The target is Immunity protein 50 from Pseudomonas, or possibly one domain of it.

Target sequence: MKHWNELDGSIFLSKIFSYPVEIGKIALFSFTIENDQPSISMDFDIPEFPDNLPEKWKSTEYNMCRTGITCNDIKDLKILNLPVHEVFTVQINRENDYFTFEAISDSASIKFNTKFISITEPTVYINGPDDYYFK

Starting binder, a minibinder of 81 residues: DDDDDDYEDYFRLRIRREDGHAVITLSRVKRDDDEEEEEDVPFGDYSDGNFNIKRVGNKLYVKNLKTGFAWIIELNEALLQ

Structure prediction before any mutation:
Amino acid sequence: MKHWNELDGSIFLSKIFSYPVEIGKIALFSFTIENDQPSISMDFDIPEFPDNLPEKWKSTEYNMCRTGITCNDIKDLKILNLPVHEVFTVQINRENDYFTFEAISDSASIKFNTKFISITEPTVYINGPDDYYFK
Amino acid sequence: DDDDDDYEDYFRLRIRREDGHAVITLSRVKRDDDEEEEEDVPFGDYSDGNFNIKRVGNKLYVKNLKTGFAWIIELNEALLQ
């Protein structure tokens, strides 16, 4: 897959961006595993910023875009050296019956297979002094 | 059908950035429709009738005793303190 717009749940993302948003770098904010289904949820910043913001957001000087994914029916989960404050490069591939997810950084990796994957609705915010990870 | 009604008790491992550092929590979650109750559990070995968690160094071995699903999570040692 090449774009976040290809995931389920991407209607709002496709409204606030006038171009397809490539799957690539993320700055991980939170990572949650629930062993019930099992499921993984991730919240992260992307380097792209929306160019078609809703009118009620235009009165504020936002500069960061946060989104996330929700994955259900997880298999073959491997997490190596999961760090704080790291940028990952993400690849998502569609197989016949499932998706493969990989997030890889200089020192860490998150890899798993998931039957269902969706993107959460993006939000925008103002970064703090320590929160700018993209060049 | 009974599994659907009773499928509200599970484990949650969460890693989140707070105030410039990582916070890792392990909790037991009970969910009833609109309500969720979350109780922190000791990070490390844990066992009850539903779950078995075993820590070996920076690895957690997690098994759901009702489904038989199991996996291994390797964490950065700074997160395990």

The site centers on the target's strands from Leu28 to Glu34 and from Lys78 to Leu80, with neighboring loops that carry Asn35, Pro38, Leu77 and Leu82 to His85. The binder's first strand pairs with the former through backbone hydrogen bonds, and its sixth strand meets the latter. Every structure and outcome here is a computer prediction, not a lab measurement. Each mutant is built on the running best and compared with it.

The first mutant changes arginine 12 to glutamate and leucine 79 to lysine, and is predicted to be highly detrimental to binding. The binder's Arg12 lay against the target's Thr32 and formed a salt bridge with Glu34, while its loop residue Leu79 grazed the target's Leu82. Facing Glu34 with another acid could cause repulsion, but the mutant has no reliable pose to check.

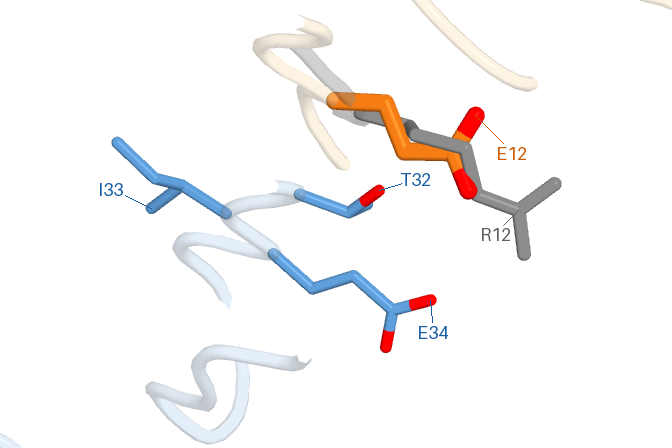
Arginine 12 to glutamate, with the old side chain in gray, the new one in orange and the target's Thr32, Ile33 and Glu34 in blue. In every panel, a dashed line is a polar contact in that particular model; the text follows the consensus of the predictions, so the two can differ.

Swapping tyrosine 7 to asparagine neither helps nor hurts predicted binding. Neither side chain at this loop position keeps steady contact with the target, so there is probably little to lose.

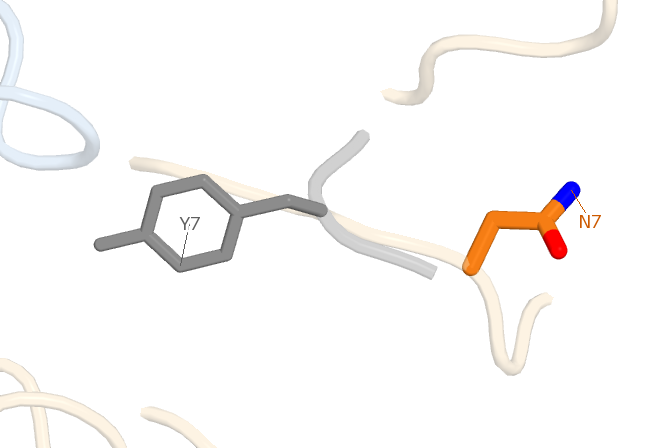
Tyrosine 7 to asparagine, with the old binder laid onto the new pose and no target residue close enough to draw.

The mutant with aspartate 9 to serine and phenylalanine 51 to leucine shows essentially unchanged binding in the model. Position 9 makes no lasting contact either way. On the fourth strand, Leu51 only brushes the target's Asn35, where the ring used to rest, so that contact seems dispensable.

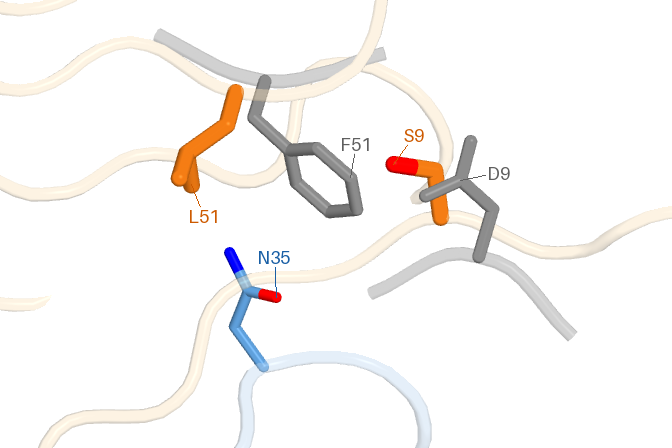
Phenylalanine 51 to leucine and aspartate 9 to serine, with the target's Asn35.

Changing arginine 14 to lysine and histidine 21 to arginine is neutral as far as predicted binding goes. Lys14 keeps the positive charge and the glancing contact with the target's Phe31 and Thr32. Arg21 gives up histidine's faint touch on the target's Val84 and His85.

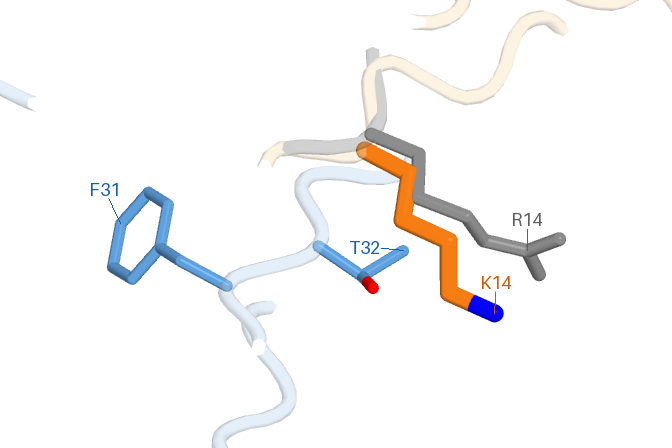
Arginine 14 to lysine, beside the target's Phe31 and Thr32.

Next come phenylalanine 11 to arginine and isoleucine 73 to valine, which hurt computed binding. The binder's Phe11 made backbone hydrogen bonds with the target's Asn35, and its Ile73 leaned on the target's Ile79. The added charge or the shorter side chain could be responsible, but the new pose is too uncertain to say.

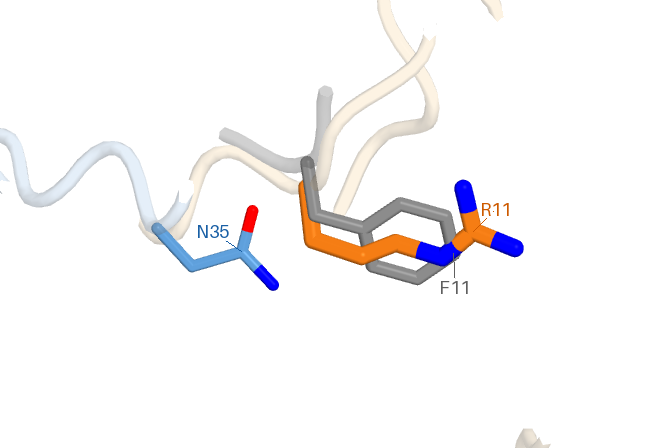
Phenylalanine 11 to arginine, beside the target's Asn35.

The tyrosine 10 to asparagine mutant is expected to bind about as well as the running best. The ring lay over the target's Glu34 and Asp36, whereas asparagine hydrogen-bonds to Glu34 and the backbone of Asn35 and Asp36. Elsewhere the binder gains a salt bridge to Glu34 but loses contacts with Val84 and His85, so the changes may cancel.

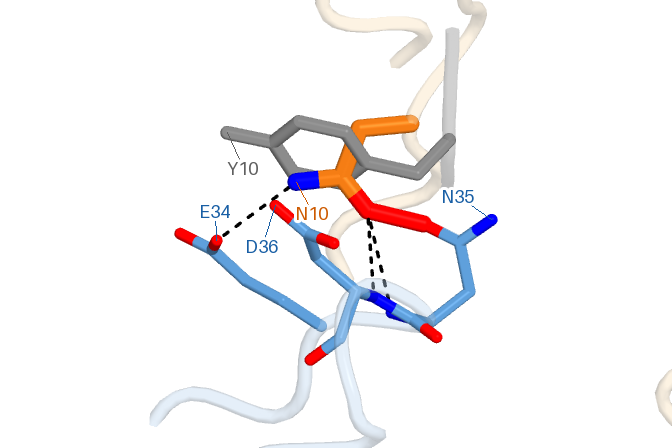
Tyrosine 10 to asparagine, with the target's Glu34, Asn35 and Asp36.

For predicted binding, phenylalanine 11 to isoleucine is highly beneficial, and it becomes the running best. The backbone bonds to the target's Asn35 persist, and the binder's Phe69 replaces Phe51 against that residue. These small shifts do not explain so large a gain. Isoleucine branches close to the backbone and favors strands, so it may steady the pairing.

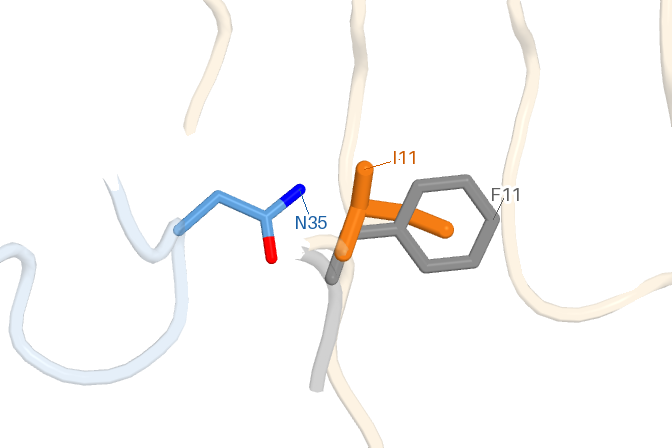
Phenylalanine 11 to isoleucine, next to the target's Asn35.

Isoleucine 15 to tryptophan, paired with arginine 17 to tyrosine, helps modelled binding, and both swaps are carried forward. The binder's Ile15 rested on the target's Leu82, while the broad tryptophan ring also covers Leu28 through Phe31. Tyr17 gives up arginine's salt bridge to the target's Asp45 but escapes the like charge of its Arg66, and lies on Phe29, Val84 and His85. Rings plausibly suit this largely hydrophobic patch, though the credit cannot be divided.

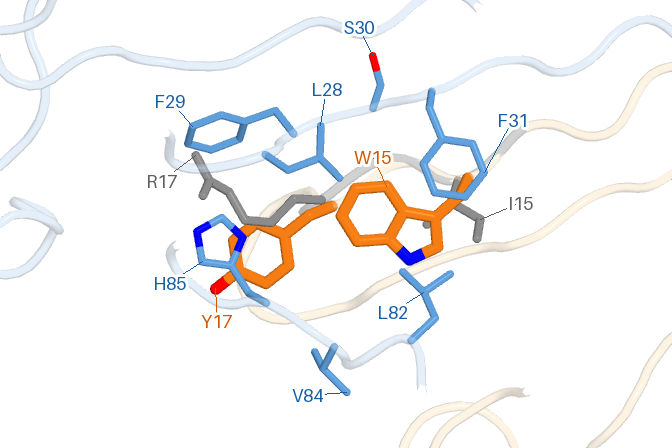
Isoleucine 15 to tryptophan and arginine 17 to tyrosine, with the target's Leu28 to Phe31, Leu82, Val84 and His85.

The mutant with isoleucine 11 to histidine and isoleucine 73 to leucine shows poorer predicted binding. His11 keeps the backbone bonds to the target's Asn35 but no longer nestles against it. Leu73 reaches the target's Leu82 as well as Ile79, yet the binder's Leu13 loses its packing on Phe31 and Ile33. Both swaps remove a strand-favoring side chain, which may loosen the fit.

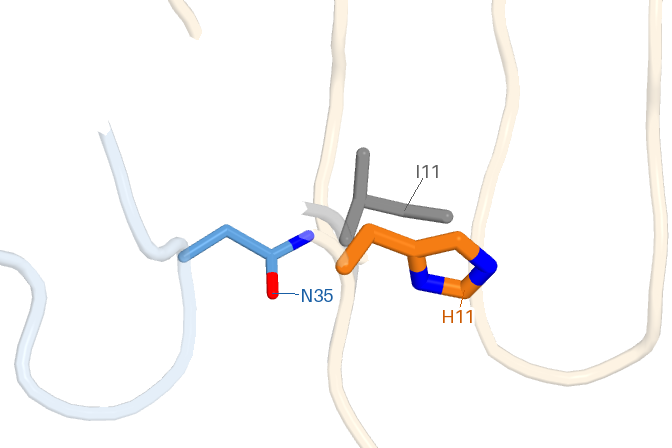
Isoleucine 11 to histidine, beside the target's Asn35.

Arginine 14 to lysine together with tryptophan 71 to phenylalanine is predicted to be beneficial, making this the running best. Lys14 touches the target's Thr32 as arginine did, and Phe71 keeps tryptophan's hydrophobic partners, Ile33 and Leu77. The binder's Ile73 now reaches the target's Leu82. The smaller ring may let the sixth strand settle, although neither swap is tested alone.

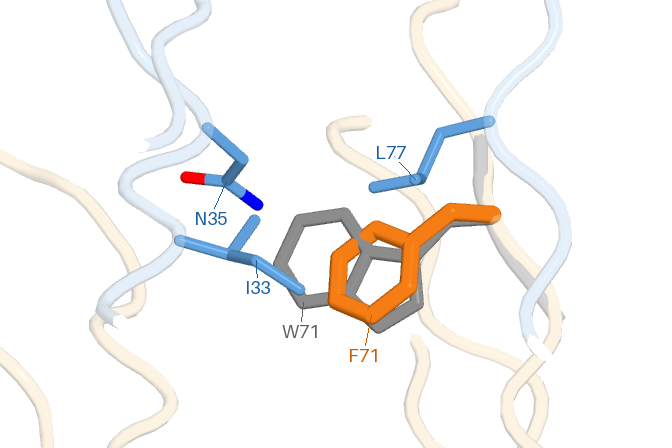
Tryptophan 71 to phenylalanine, with the target's Ile33, Asn35 and Leu77.

Swapping tryptophan 15 to valine and arginine 16 to phenylalanine hurts binding in the model. Valine still meets the target's Phe31 and Leu82, but loses Leu28 through Ser30 and tryptophan's hydrogen bond to the Pro83 backbone. Phe16 sits on the target's Ser30 just as arginine did, so lost coverage at position 15 is the likelier cause.

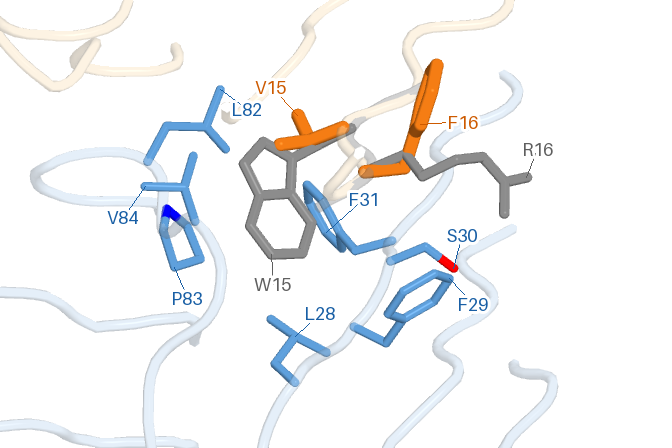
Tryptophan 15 to valine and arginine 16 to phenylalanine, with the target's Leu28 to Phe31 and Leu82 to Val84.

With alanine 22 to tyrosine and asparagine 64 to threonine, the binder shows much poorer predicted binding. Position 22, on the second strand, still touches the target's Val84, but the binder's Tyr17 loses that contact, perhaps crowded out by the new ring. On the fifth strand, Thr64 hydrogen-bonds to the target's Asn35 but drops asparagine's bond to its backbone. Either change could contribute.

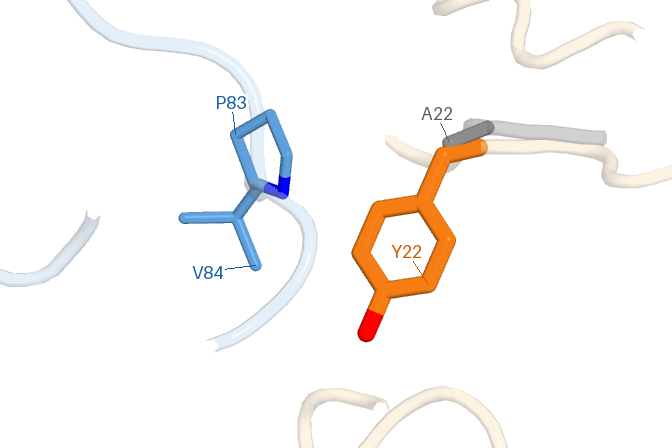
Alanine 22 to tyrosine, near the target's Pro83 and Val84.

As far as computed binding goes, asparagine 76 to histidine is neutral. This loop position loses a hydrogen bond to the target's Asn81 but stays against it and keeps its backbone pairing with Leu82. The lost bond apparently matters little.

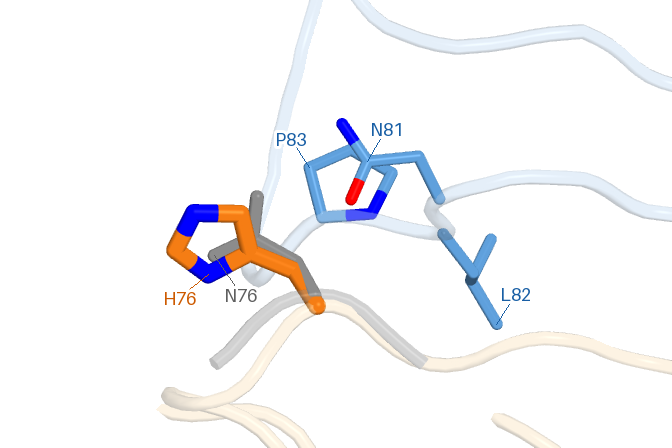
Asparagine 76 to histidine, with the target's Asn81, Leu82 and Pro83.

Leucine 79 to phenylalanine neither helps nor hurts modelled binding. Both side chains lie on the target's Leu82, Pro83 and Val84, so leucine seems large enough for this nonpolar surface.

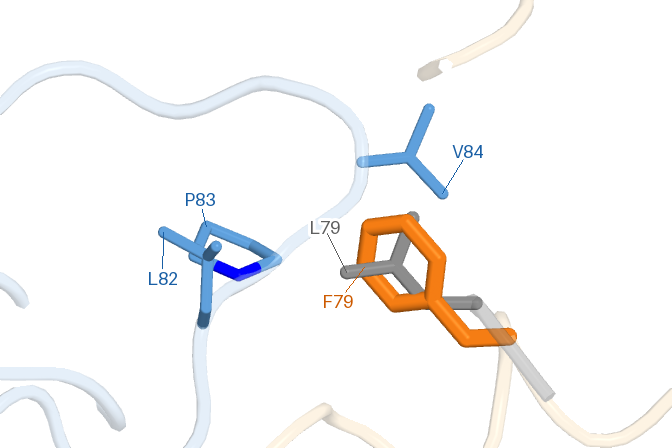
Leucine 79 to phenylalanine, against the target's Leu82, Pro83 and Val84.

The mutant carrying leucine 13 to glutamine and phenylalanine 69 to leucine is expected to bind far more weakly. The binder's Leu13 paired with and rested on the target's Ile33, while its Phe69 spanned Asn35, Pro38, Ile74 and Leu77. No dependable pose emerges, but a polar group at one hydrophobic contact and a smaller side chain at the other could both be costly.

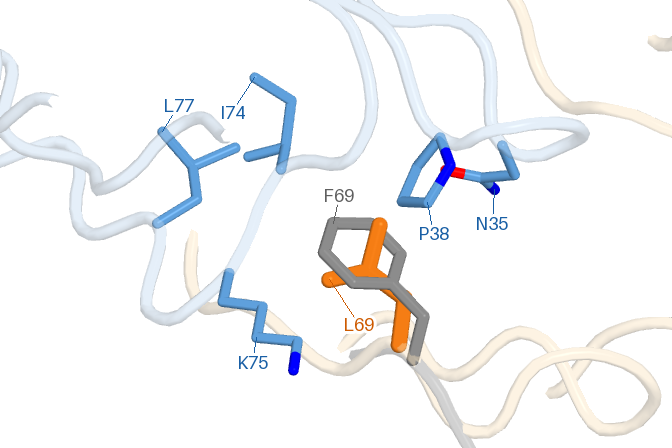
Phenylalanine 69 to leucine, with the target's Asn35, Pro38, Ile74, Lys75 and Leu77.

Changing tryptophan 15 to threonine and phenylalanine 71 to isoleucine is strongly detrimental to predicted binding. Thr15 retains hydrogen bonds to the backbone of the target's Phe31 and Pro83, but none of the ring's packing. Ile71 still meets the target's Ile33 and Leu77. This suggests that hydrogen bonds at position 15 cannot replace buried surface, though Ile71 may share the blame.

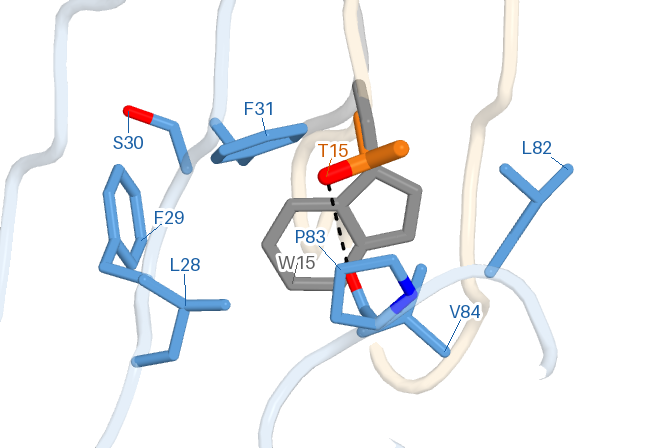
Tryptophan 15 to threonine, with the target's Leu28 to Phe31 and Leu82 to Val84.

Tyrosine 17 to leucine, combined with phenylalanine 71 to histidine, hurts computed binding. Leu17 keeps the target's Phe29 and His85 but misses Val84. His71 puts a more polar ring against the target's Ile33 and Leu77, and the binder's Ile73 and Leu75 slip off Leu82. Both swaps plausibly weaken the hydrophobic fit.

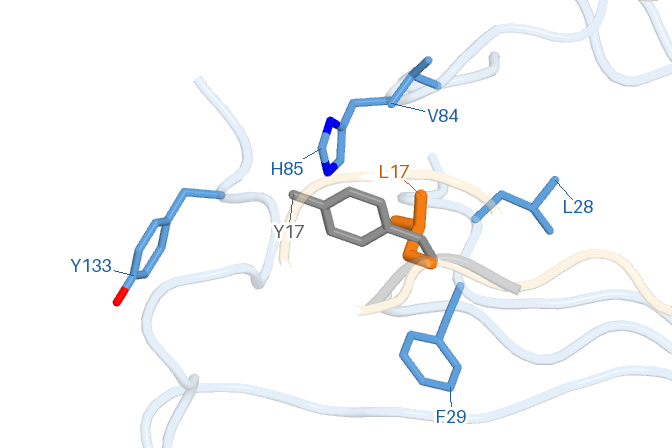
Tyrosine 17 to leucine, with the target's Leu28, Phe29, Val84, His85 and Tyr133.

The mutant with lysine 14 to arginine and tryptophan 15 to isoleucine shows far poorer binding in the prediction. Arg14 hydrogen-bonds to the target's Thr32, but Ile15 covers only Phe31 and Leu82, giving up Leu28 through Ser30 and the bond to Pro83. Since arginine and lysine looked interchangeable earlier, the missing ring is the stronger suspect.

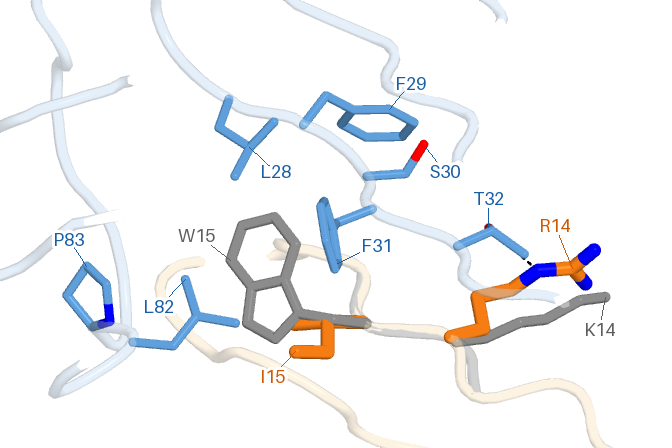
Tryptophan 15 to isoleucine and lysine 14 to arginine, with the target's Leu28 to Thr32, Leu82 and Pro83.

Phenylalanine 69 to leucine alongside isoleucine 72 to arginine is highly detrimental to modelled binding. Leu69 holds on to the target's Pro38 but loses Asn35, Ile74 and Leu77. Arg72 merely skims the target's strand, without isoleucine's backbone pairing to Ile79. Together the swaps appear to loosen the binder's sixth strand from the target.

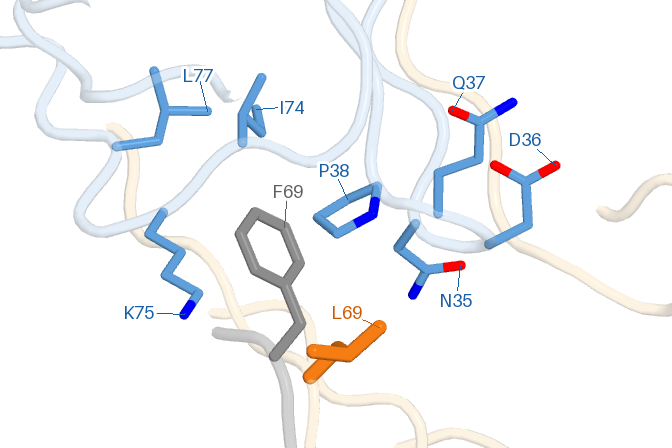
Phenylalanine 69 to leucine, with the target's Asn35 to Pro38, Ile74, Lys75 and Leu77.

The best design overall carries phenylalanine 11 to isoleucine, arginine 14 to lysine, isoleucine 15 to tryptophan, arginine 17 to tyrosine and tryptophan 71 to phenylalanine. It is predicted to bind far better than the starting binder, with a confidently modelled interface.

Final sequence: DDDDDDYEDYIRLKWRYEDGHAVITLSRVKRDDDEEEEEDVPFGDYSDGNFNIKRVGNKLYVKNLKTGFAFIIELNEALLQ

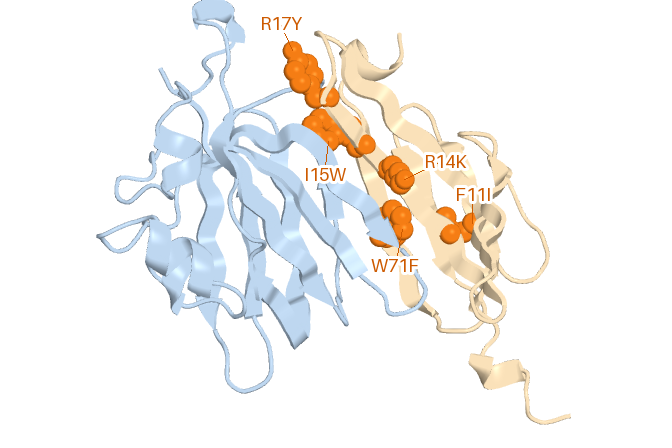
The whole final complex, with the target in pale blue, the binder in pale orange and side chains that differ from the start as orange spheres.

The predictions favor a binder that pairs its backbone with both target strands and fills the hydrophobic surface around them. On the binder's first strand, that means isoleucine at 11 beside the target's Asn35, leucine at 13 on Ile33, tryptophan at 15 across Leu28 to Phe31 and Leu82, and tyrosine at 17 over Phe29, Val84 and His85. Arginine at 12 complements the target's Glu34. On the sixth strand, they favor phenylalanines at 69 and 71 around the target's Leu77, and isoleucines at 72 and 73 along its Ile79.

Binder positions 7, 9, 10, 21, 51 and 76 tolerate the swaps tried, and 79 accepts leucine or phenylalanine. The predictions argue against shrinking the rings at 15, 17 or 69, placing an acid at 12, adding bulk at 22, or introducing polar or charged side chains at 11, 13, 71 or 72. These warnings all come from paired swaps, and the one about position 15 has the most repeated support.